The target was a DUF433 domain-containing protein.

Target sequence: MVTKPVPLHLDAAGVLRVGNTLVSLDSVLAAFHDGATPEETVQQYDTISLADVYAVISYYLEHQQDIDTYLAARRTQREQLRQDIETRHPPHGIRQRLLARRKQA

Starting nanobody, numbered sequentially rather than by an antibody scheme: QVQLVESGGGLVQAGGSLRLSCAVSGRTFSLYAMGWFRQAPGKEREFVAGIKSSGGSTYVADSAKGRFTISRDNAKNSVYLQMDSLKPEDTALYYCAATWVGIIGIFLDPEGYLYWGQGTQVTVSS

Co-folded model of the target and the binder:
Amino acid sequence: MVTKPVPLHLDAAGVLRVGNTLVSLDSVLAAFHDGATPEETVQQYDTISLADVYAVISYYLEHQQDIDTYLAARRTQREQLRQDIETRHPPHGIRQRLLARRKQA
Amino acid sequence: QVQLVESGGGLVQAGGSLRLSCAVSGRTFSLYAMGWFRQAPGKEREFVAGIKSSGGSTYVADSAKGRFTISRDNAKNSVYLQMDSLKPEDTALYYCAATWVGIIGIFLDPEGYLYWGQGTQVTVSS
Repeated sequence: MVTKPVPLHLDAAGVLRVGNTLVSLDSVLAAFHDGATPEETVQQYDTISLADVYAVISYYLEHQQDIDTYLAARRTQREQLRQDIETRHPPHGIRQRLLARRKQA
Repeated sequence: QVQLVESGGGLVQAGGSLRLSCAVSGRTFSLYAMGWFRQAPGKEREFVAGIKSSGGSTYVADSAKGRFTISRDNAKNSVYLQMDSLKPEDTALYYCAATWVGIIGIFLDPEGYLYWGQGTQVTVSS
């Protein structure tokens, strides 16, 4: 089955980016849901093209469940990463390292 | 970190069948869409079959339609490729791959996948 190209690519961190830019699909769709027009969106993100914004929004409207699933998976992964970082680097890490050095000295 | 390990490859006669398995380690297997790709010597890696994270939606490349079936077992963190009516042109190194992006425009492209297995060789003799 042949599908129409959509100007999205997945970067190494698992984020969908618009066109050949660093602007995330998440950002474009957030602007769309806040009521921004595609014209306003390209003013906000000056590296993306108007054609790509229209294409991404059109694709989203046609595939809402797939993209909402992606966005939910992104939220889950971001929350897990945040928790992993806080486990390895607790908020009071400098103080805790100082206390550990005193104990071992 | 996700690790994928393929198994089930081997030598089979044309017209035969083979079942590939991919064991997926790590957490949140249920979030991933899974794909099978293959690469013959001197050719680019190509999509064979894919299955969305929900397990209900599957996609099979035209060259394998009607002959290959992909499935998943979330309880065993595994994905499978049942290959029937095998042909010599199916000879390739078969890779399992994972992504959380189960979107049709991305799902068929190797660049849409985050994690890859080492591959398992399938050789179909005439």

All structures and binding effects described here were inferred by computation, not observed in experiments.

## Trial 1: T99->Q and I104->V

The starting nanobody was predicted to bind worse with T99->Q and I104->V in CDR3. T99 had only grazed target L10, and I104 target Y59. The variant could not be placed reliably, so its contacts offered no explanation.

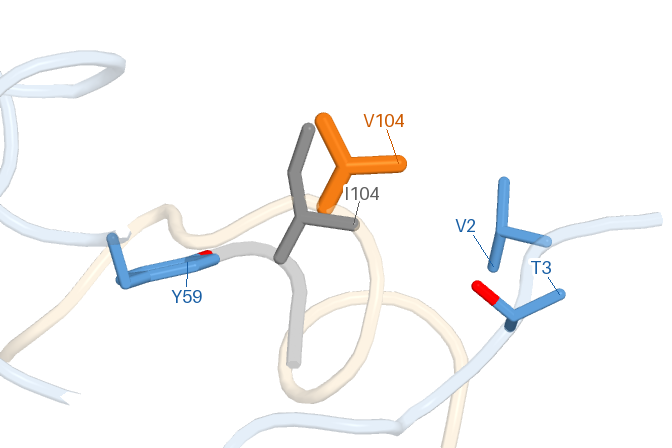
I104->V near target V2, T3 and Y59, with the old side chain gray, the new one orange and target residues blue. Dashes in these pictures mark polar contacts in a single prediction; a bond that most other predictions lack is treated as absent in the text.

## Trial 2: R27->Y and L114->Y

The calculation disfavored R27->Y in CDR1 combined with L114->Y in CDR3. R27 had formed a salt bridge with target D84, while L114 had rested against target L10 and G14. No dependable pose emerged, and either the lost charge or the bulkier ring at 114 could have been responsible.

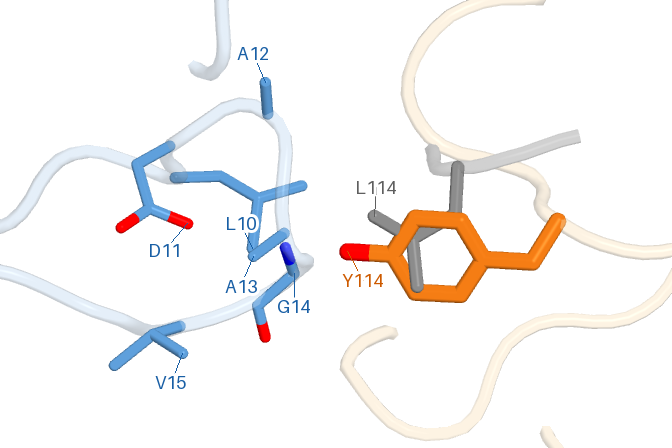
L114->Y beside the target stretch from L10 to V15.

## Trial 3: I103->V

Shortening a CDR3 side chain with I103->V left predicted binding about the same, and the mutation was not kept. Valine retained target Y59, D66 and I67 but exchanged Y70 for H63, while binder L31 gained target A73. These changes may have balanced out.

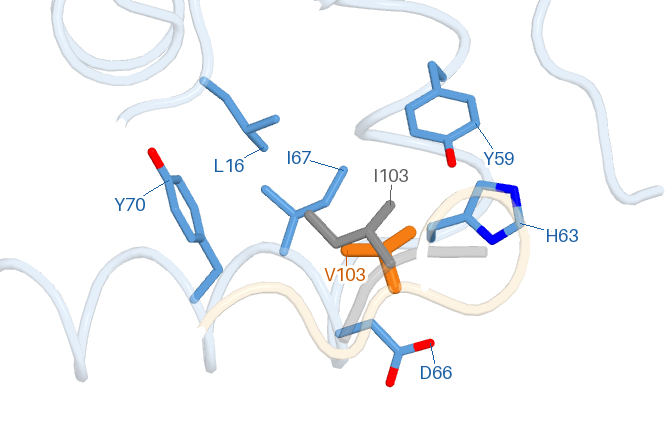
I103->V among target Y59, H63, D66, I67 and Y70.

## Trial 4: G105->Y

The predicted effect of G105->Y in CDR3 was negative. Glycine had made only faint contact with target Y59. With the variant's placement uncertain, it was unclear why tyrosine did not suit the site.

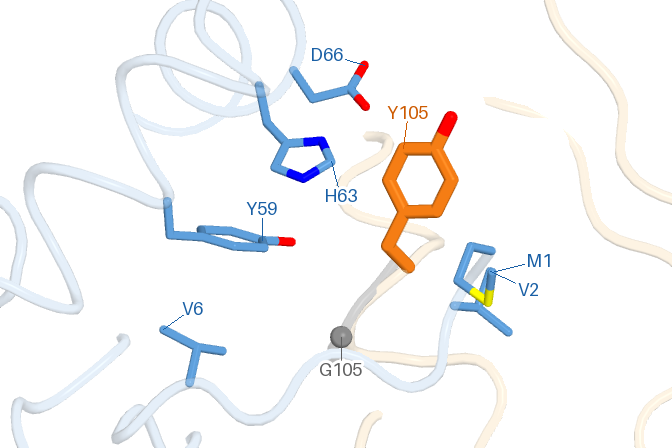
G105->Y near target V6, Y59 and H63.

## Trial 5: G112->R

With G112->R, also in CDR3, the nanobody was predicted to bind worse. G112 had lain just within reach of target L10. A long, charged side chain may have been a poor neighbor for that leucine, although no trustworthy pose was available to check this.

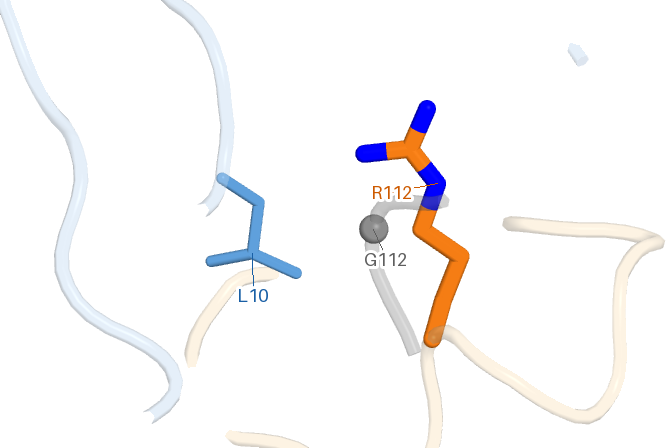
G112->R beside target L10.

## Trial 6: Y113->R and L114->F

The adjacent CDR3 mutations Y113->R and L114->F were strongly disfavored by the calculation. Y113 had brushed target L10, and L114 had packed against target L10 and G14. The variant found no convincing placement, and the effects of added charge and added bulk could not be separated.

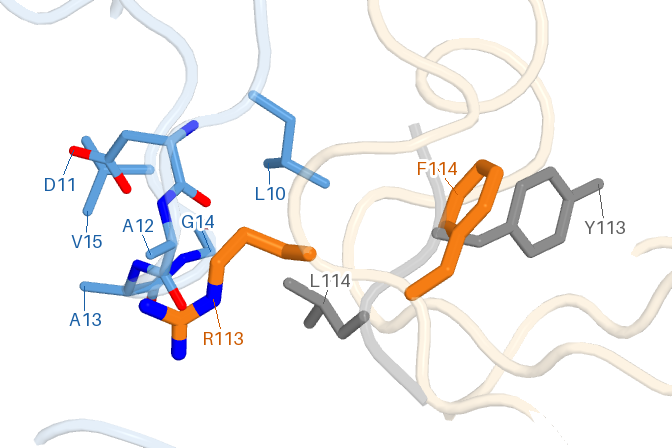
Y113->R and L114->F laid onto the earlier pose, beside target L10 to V15.

## Trial 7: G102->K and G112->M

Replacing two CDR3 glycines through G102->K and G112->M had a negative predicted effect. They had scarcely touched target D66 and L10, respectively. Lysine might have paired with the aspartate, but the model was too uncertain to show any such bridge. The starting nanobody remained the working design.

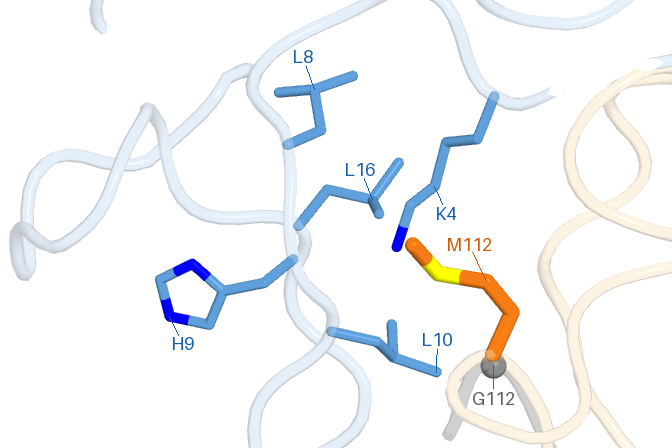
G112->M near target L8, H9, L10 and L16.

## Trial 8: G105->H

The modelled interface improved greatly with G105->H, which entered the working design. Where glycine had hardly reached target Y59, histidine packed against target P5 and V6 and hydrogen-bonded to the backbone of target L8. Binder I103 also gained target L16, and binder I106 gained target H9, although R27 lost its salt bridge to target D84.

Since tyrosine had been disfavored here, simply adding a ring seemed insufficient. Histidine's smaller ring, with nitrogens able to donate or accept hydrogen bonds, probably fitted the site better.

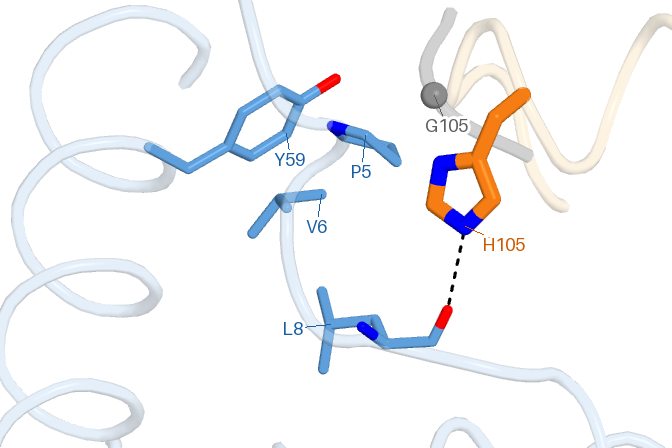
G105->H among target P5, V6, L8 and Y59.

## Trial 9: W100->L and V101->I

The modelled interface deteriorated when W100->L and V101->I were made in CDR3. W100 had hydrogen-bonded to the backbone of target G14 and packed against target G14, Y70, A73, R74 and Q77. Leucine kept only Y70, while position 101 retained its partners.

The pose shifted, bringing binder R27 to target D84 and binder Y32 to target Q77, but costing H105 its hydrogen bond to target L8. This trial alone could not assign the decline to either mutation.

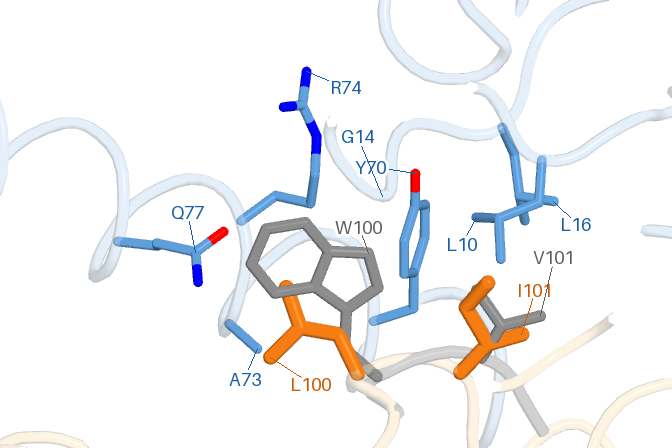
W100->L and V101->I near target G14, L16, Y70 and Q77.

## Trial 10: V101->I

On its own, V101->I was predicted to make binding far worse. Isoleucine met target L10, L16 and Y70 just as valine had, and the only loss was between binder I106 and target H9. The contacts did not explain so large a decline, though the site may have had little room for an extra carbon. The milder result in trial 9 suggested that W100->L had softened this penalty.

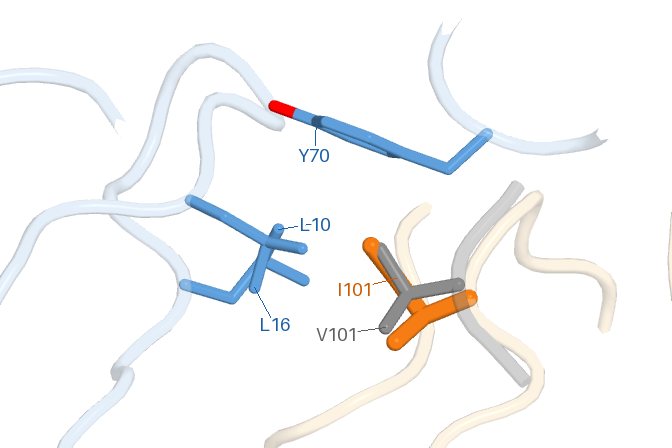
V101->I against target L10, L16 and Y70.

## Trial 11: E111->D and L114->V

Shortening two CDR3 side chains with E111->D and L114->V had a strongly negative predicted effect. E111 had lacked a steady partner, and aspartate only skimmed target L10. Valine gave up leucine's packing on that same residue and barely reached target G14. Lost hydrophobic contact may have contributed, but neither mutation was tested alone.

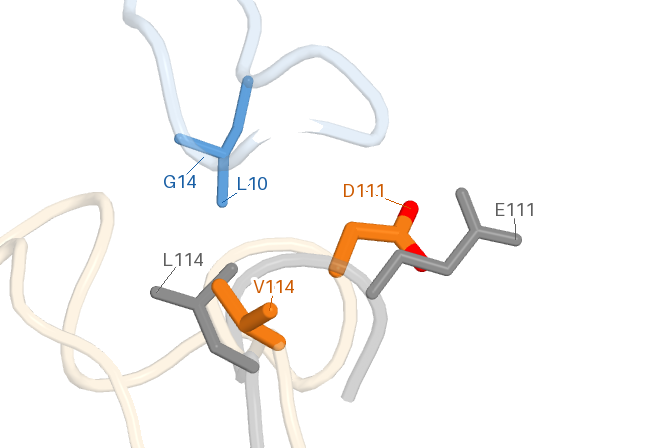
E111->D and L114->V near target L10 and G14.

## Trial 12: L31->M and G112->W

A variant carrying L31->M in CDR1 and G112->W in CDR3 was predicted to bind worse. Methionine kept leucine's contacts with target A73 and T76, and tryptophan spread across target L8, H9, L10 and L16. However, the pose moved: I103 lost target L16, and H105 lost target V6 and its bond to target L8. The new packing apparently did not compensate for the rearrangement.

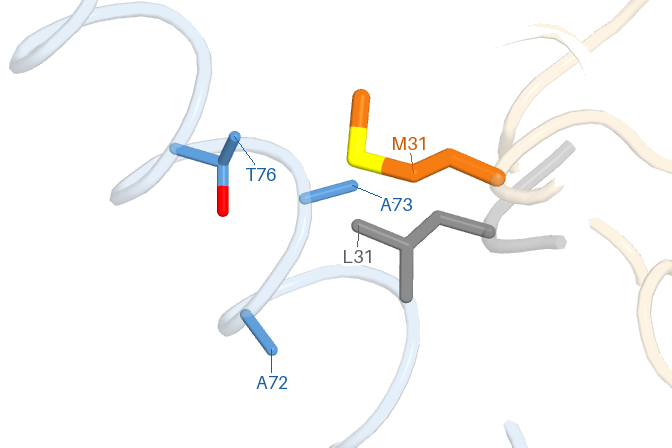
L31->M beside target A72, A73 and T76.

## Trial 13: W100->L and L114->V

The calculation favored W100->L together with L114->V, and both joined H105 in the working design. L100 lacked tryptophan's hydrogen bond but lay against Y70, R74 and Q77 on the target helix. V114 reached target G14 as well as L10.

In the shifted pose, binder R27 regained target D84, Y32 hydrogen-bonded to target Q77, and I103 gained target D66. Binder V101, I103 and H105 lost target L10, L16 and P5, respectively. Each mutation had earlier appeared in a disfavored pair, so the two smaller side chains may have let the loop settle differently when combined.

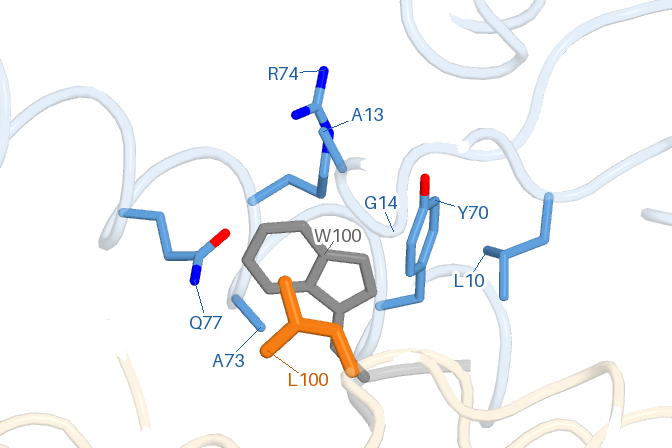
W100->L near target G14, Y70, R74 and Q77.

## Trial 14: I103->N and E111->D

With I103->N and E111->D, the nanobody was predicted to bind far worse. I103 had nestled among target Y59, H63, D66 and I67, whereas E111 had only grazed target L10. No reliable pose resulted. A polar amide plausibly suited the packed site at 103 poorly, but E111->D had now appeared in two sharp declines and could also have contributed.

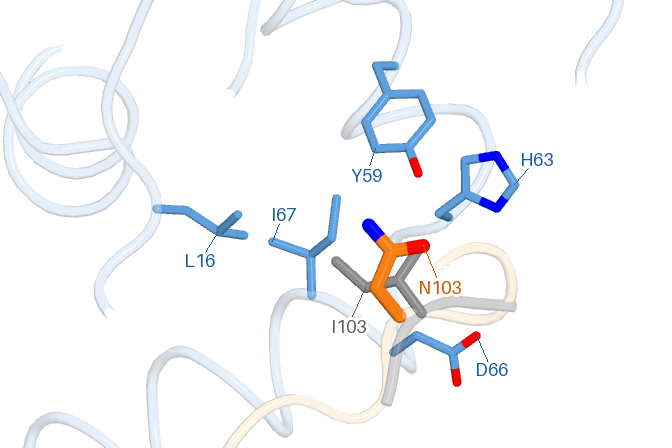
I103->N laid onto the earlier pose, among target Y59, H63, D66 and I67.

## Trial 15: G102->I

G102->I made the modelled interface deteriorate. Isoleucine packed against target D66, which glycine had hardly touched, but the binder shifted. I103 exchanged target D66 for L16, H105 regained target P5, and V114 lost target L10 and G14. Filling this space seemed to unseat another part of CDR3.

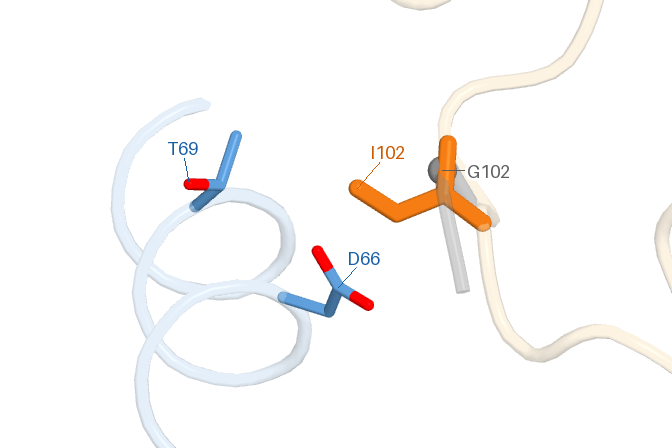
G102->I beside target D66 and T69.

## Trial 16: Y32->Q and I103->L

The predicted effect of Y32->Q in CDR1 with I103->L in CDR3 was strongly negative. Y32 had supplied the hydrogen bond to target Q77, and I103 the packing around target Y59 and I67. Glutamine's shorter reach or leucine's different branching could have mattered, but the variant's pose was too uncertain to tell.

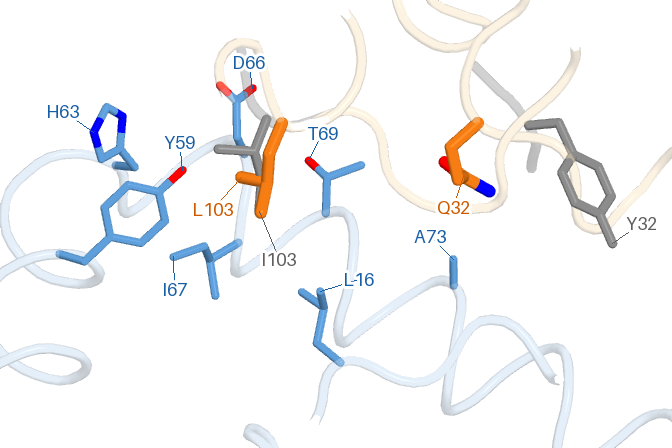
Y32->Q and I103->L with target Y59, D66, I67 and A73.

## Trial 17: R27->L and L31->S

The CDR1 pair R27->L and L31->S was heavily disfavored by the calculation. R27 had touched target Q80 and bridged to target D84, while L31 had covered target A73 and T76. The variant could not be positioned with confidence. Leucine could not form the salt bridge, and small, polar serine probably offered the helix less packing surface.

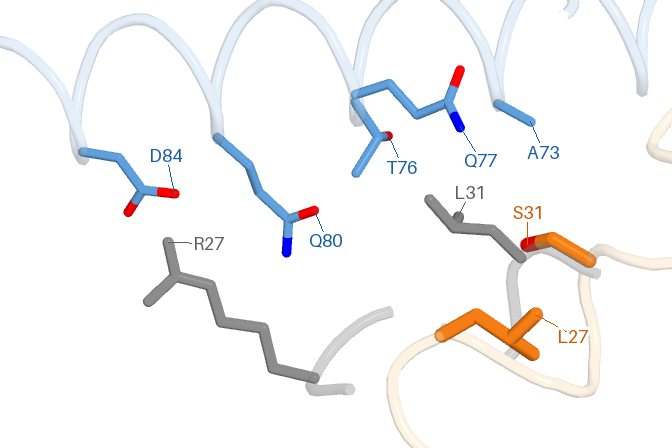
R27->L and L31->S along target A73, T76, Q80 and D84.

## Trial 18: R27->L and I104->P

Combining R27->L with I104->P in CDR3 improved the modelled interface, and both mutations were kept. L27 had no lasting target contact, and P104, like the isoleucine before it, only brushed target D66. The gains came from neighbors, as binder T28 hydrogen-bonded to target Q80 and H105 to target Y59.

Proline restricts the backbone and may have helped position H105, although neither mutation was isolated. The salt bridge appeared dispensable, which made L31->S the likelier problem in trial 17.

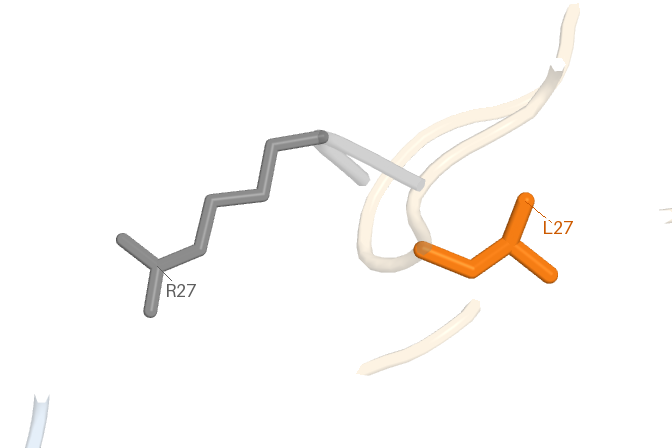
R27->L with the old binder laid onto the new pose and no target residue close enough to draw.

## What the target wants from a binder

The best design overall carried R27->L, W100->L, I104->P, G105->H and L114->V. It was predicted to bind far better than the start, with moderate confidence in its modelled interface.

Final sequence: QVQLVESGGGLVQAGGSLRLSCAVSGLTFSLYAMGWFRQAPGKEREFVAGIKSSGGSTYVADSAKGRFTISRDNAKNSVYLQMDSLKPEDTALYYCAATLVGIPHIFLDPEGYVYWGQGTQVTVSS

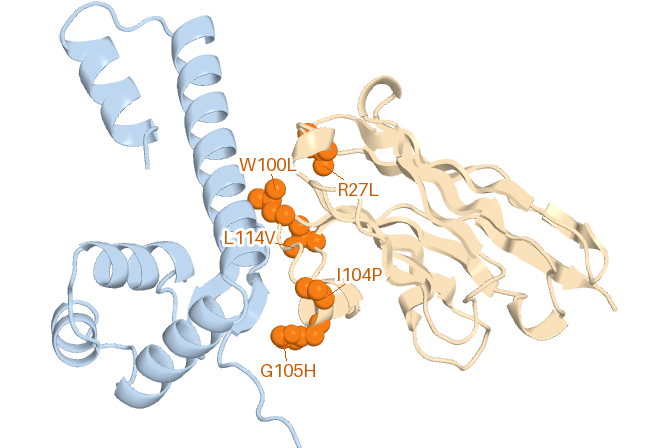
The final complex, with the target pale blue, the binder pale orange and the mutated side chains as orange spheres.

The predictions favored an interface built around medium and small aliphatic side chains in CDR3. Binder L100 lay on target Y70 and R74, V101 on target L16 and Y70, I103 on target Y59, D66 and I67, and V114 on target L10 and G14. In CDR1, hydrophobic L31 covered target A73 and T76.

Polar contacts completed the site, with binder T28, Y32 and H105 hydrogen-bonding to target Q80, Q77 and Y59, respectively, and K52 in CDR2 forming a salt bridge with target D66. Histidine at 105 was the only mutation favored on its own.

The calculations argued against tyrosine at binder position 105, isoleucine at 101, and large replacements for the glycines at 102 and 112. On the weaker evidence of paired mutations, they also favored keeping binder L31, Y32, E111 and Y113, and avoiding asparagine or leucine at 103, where valine was tolerated.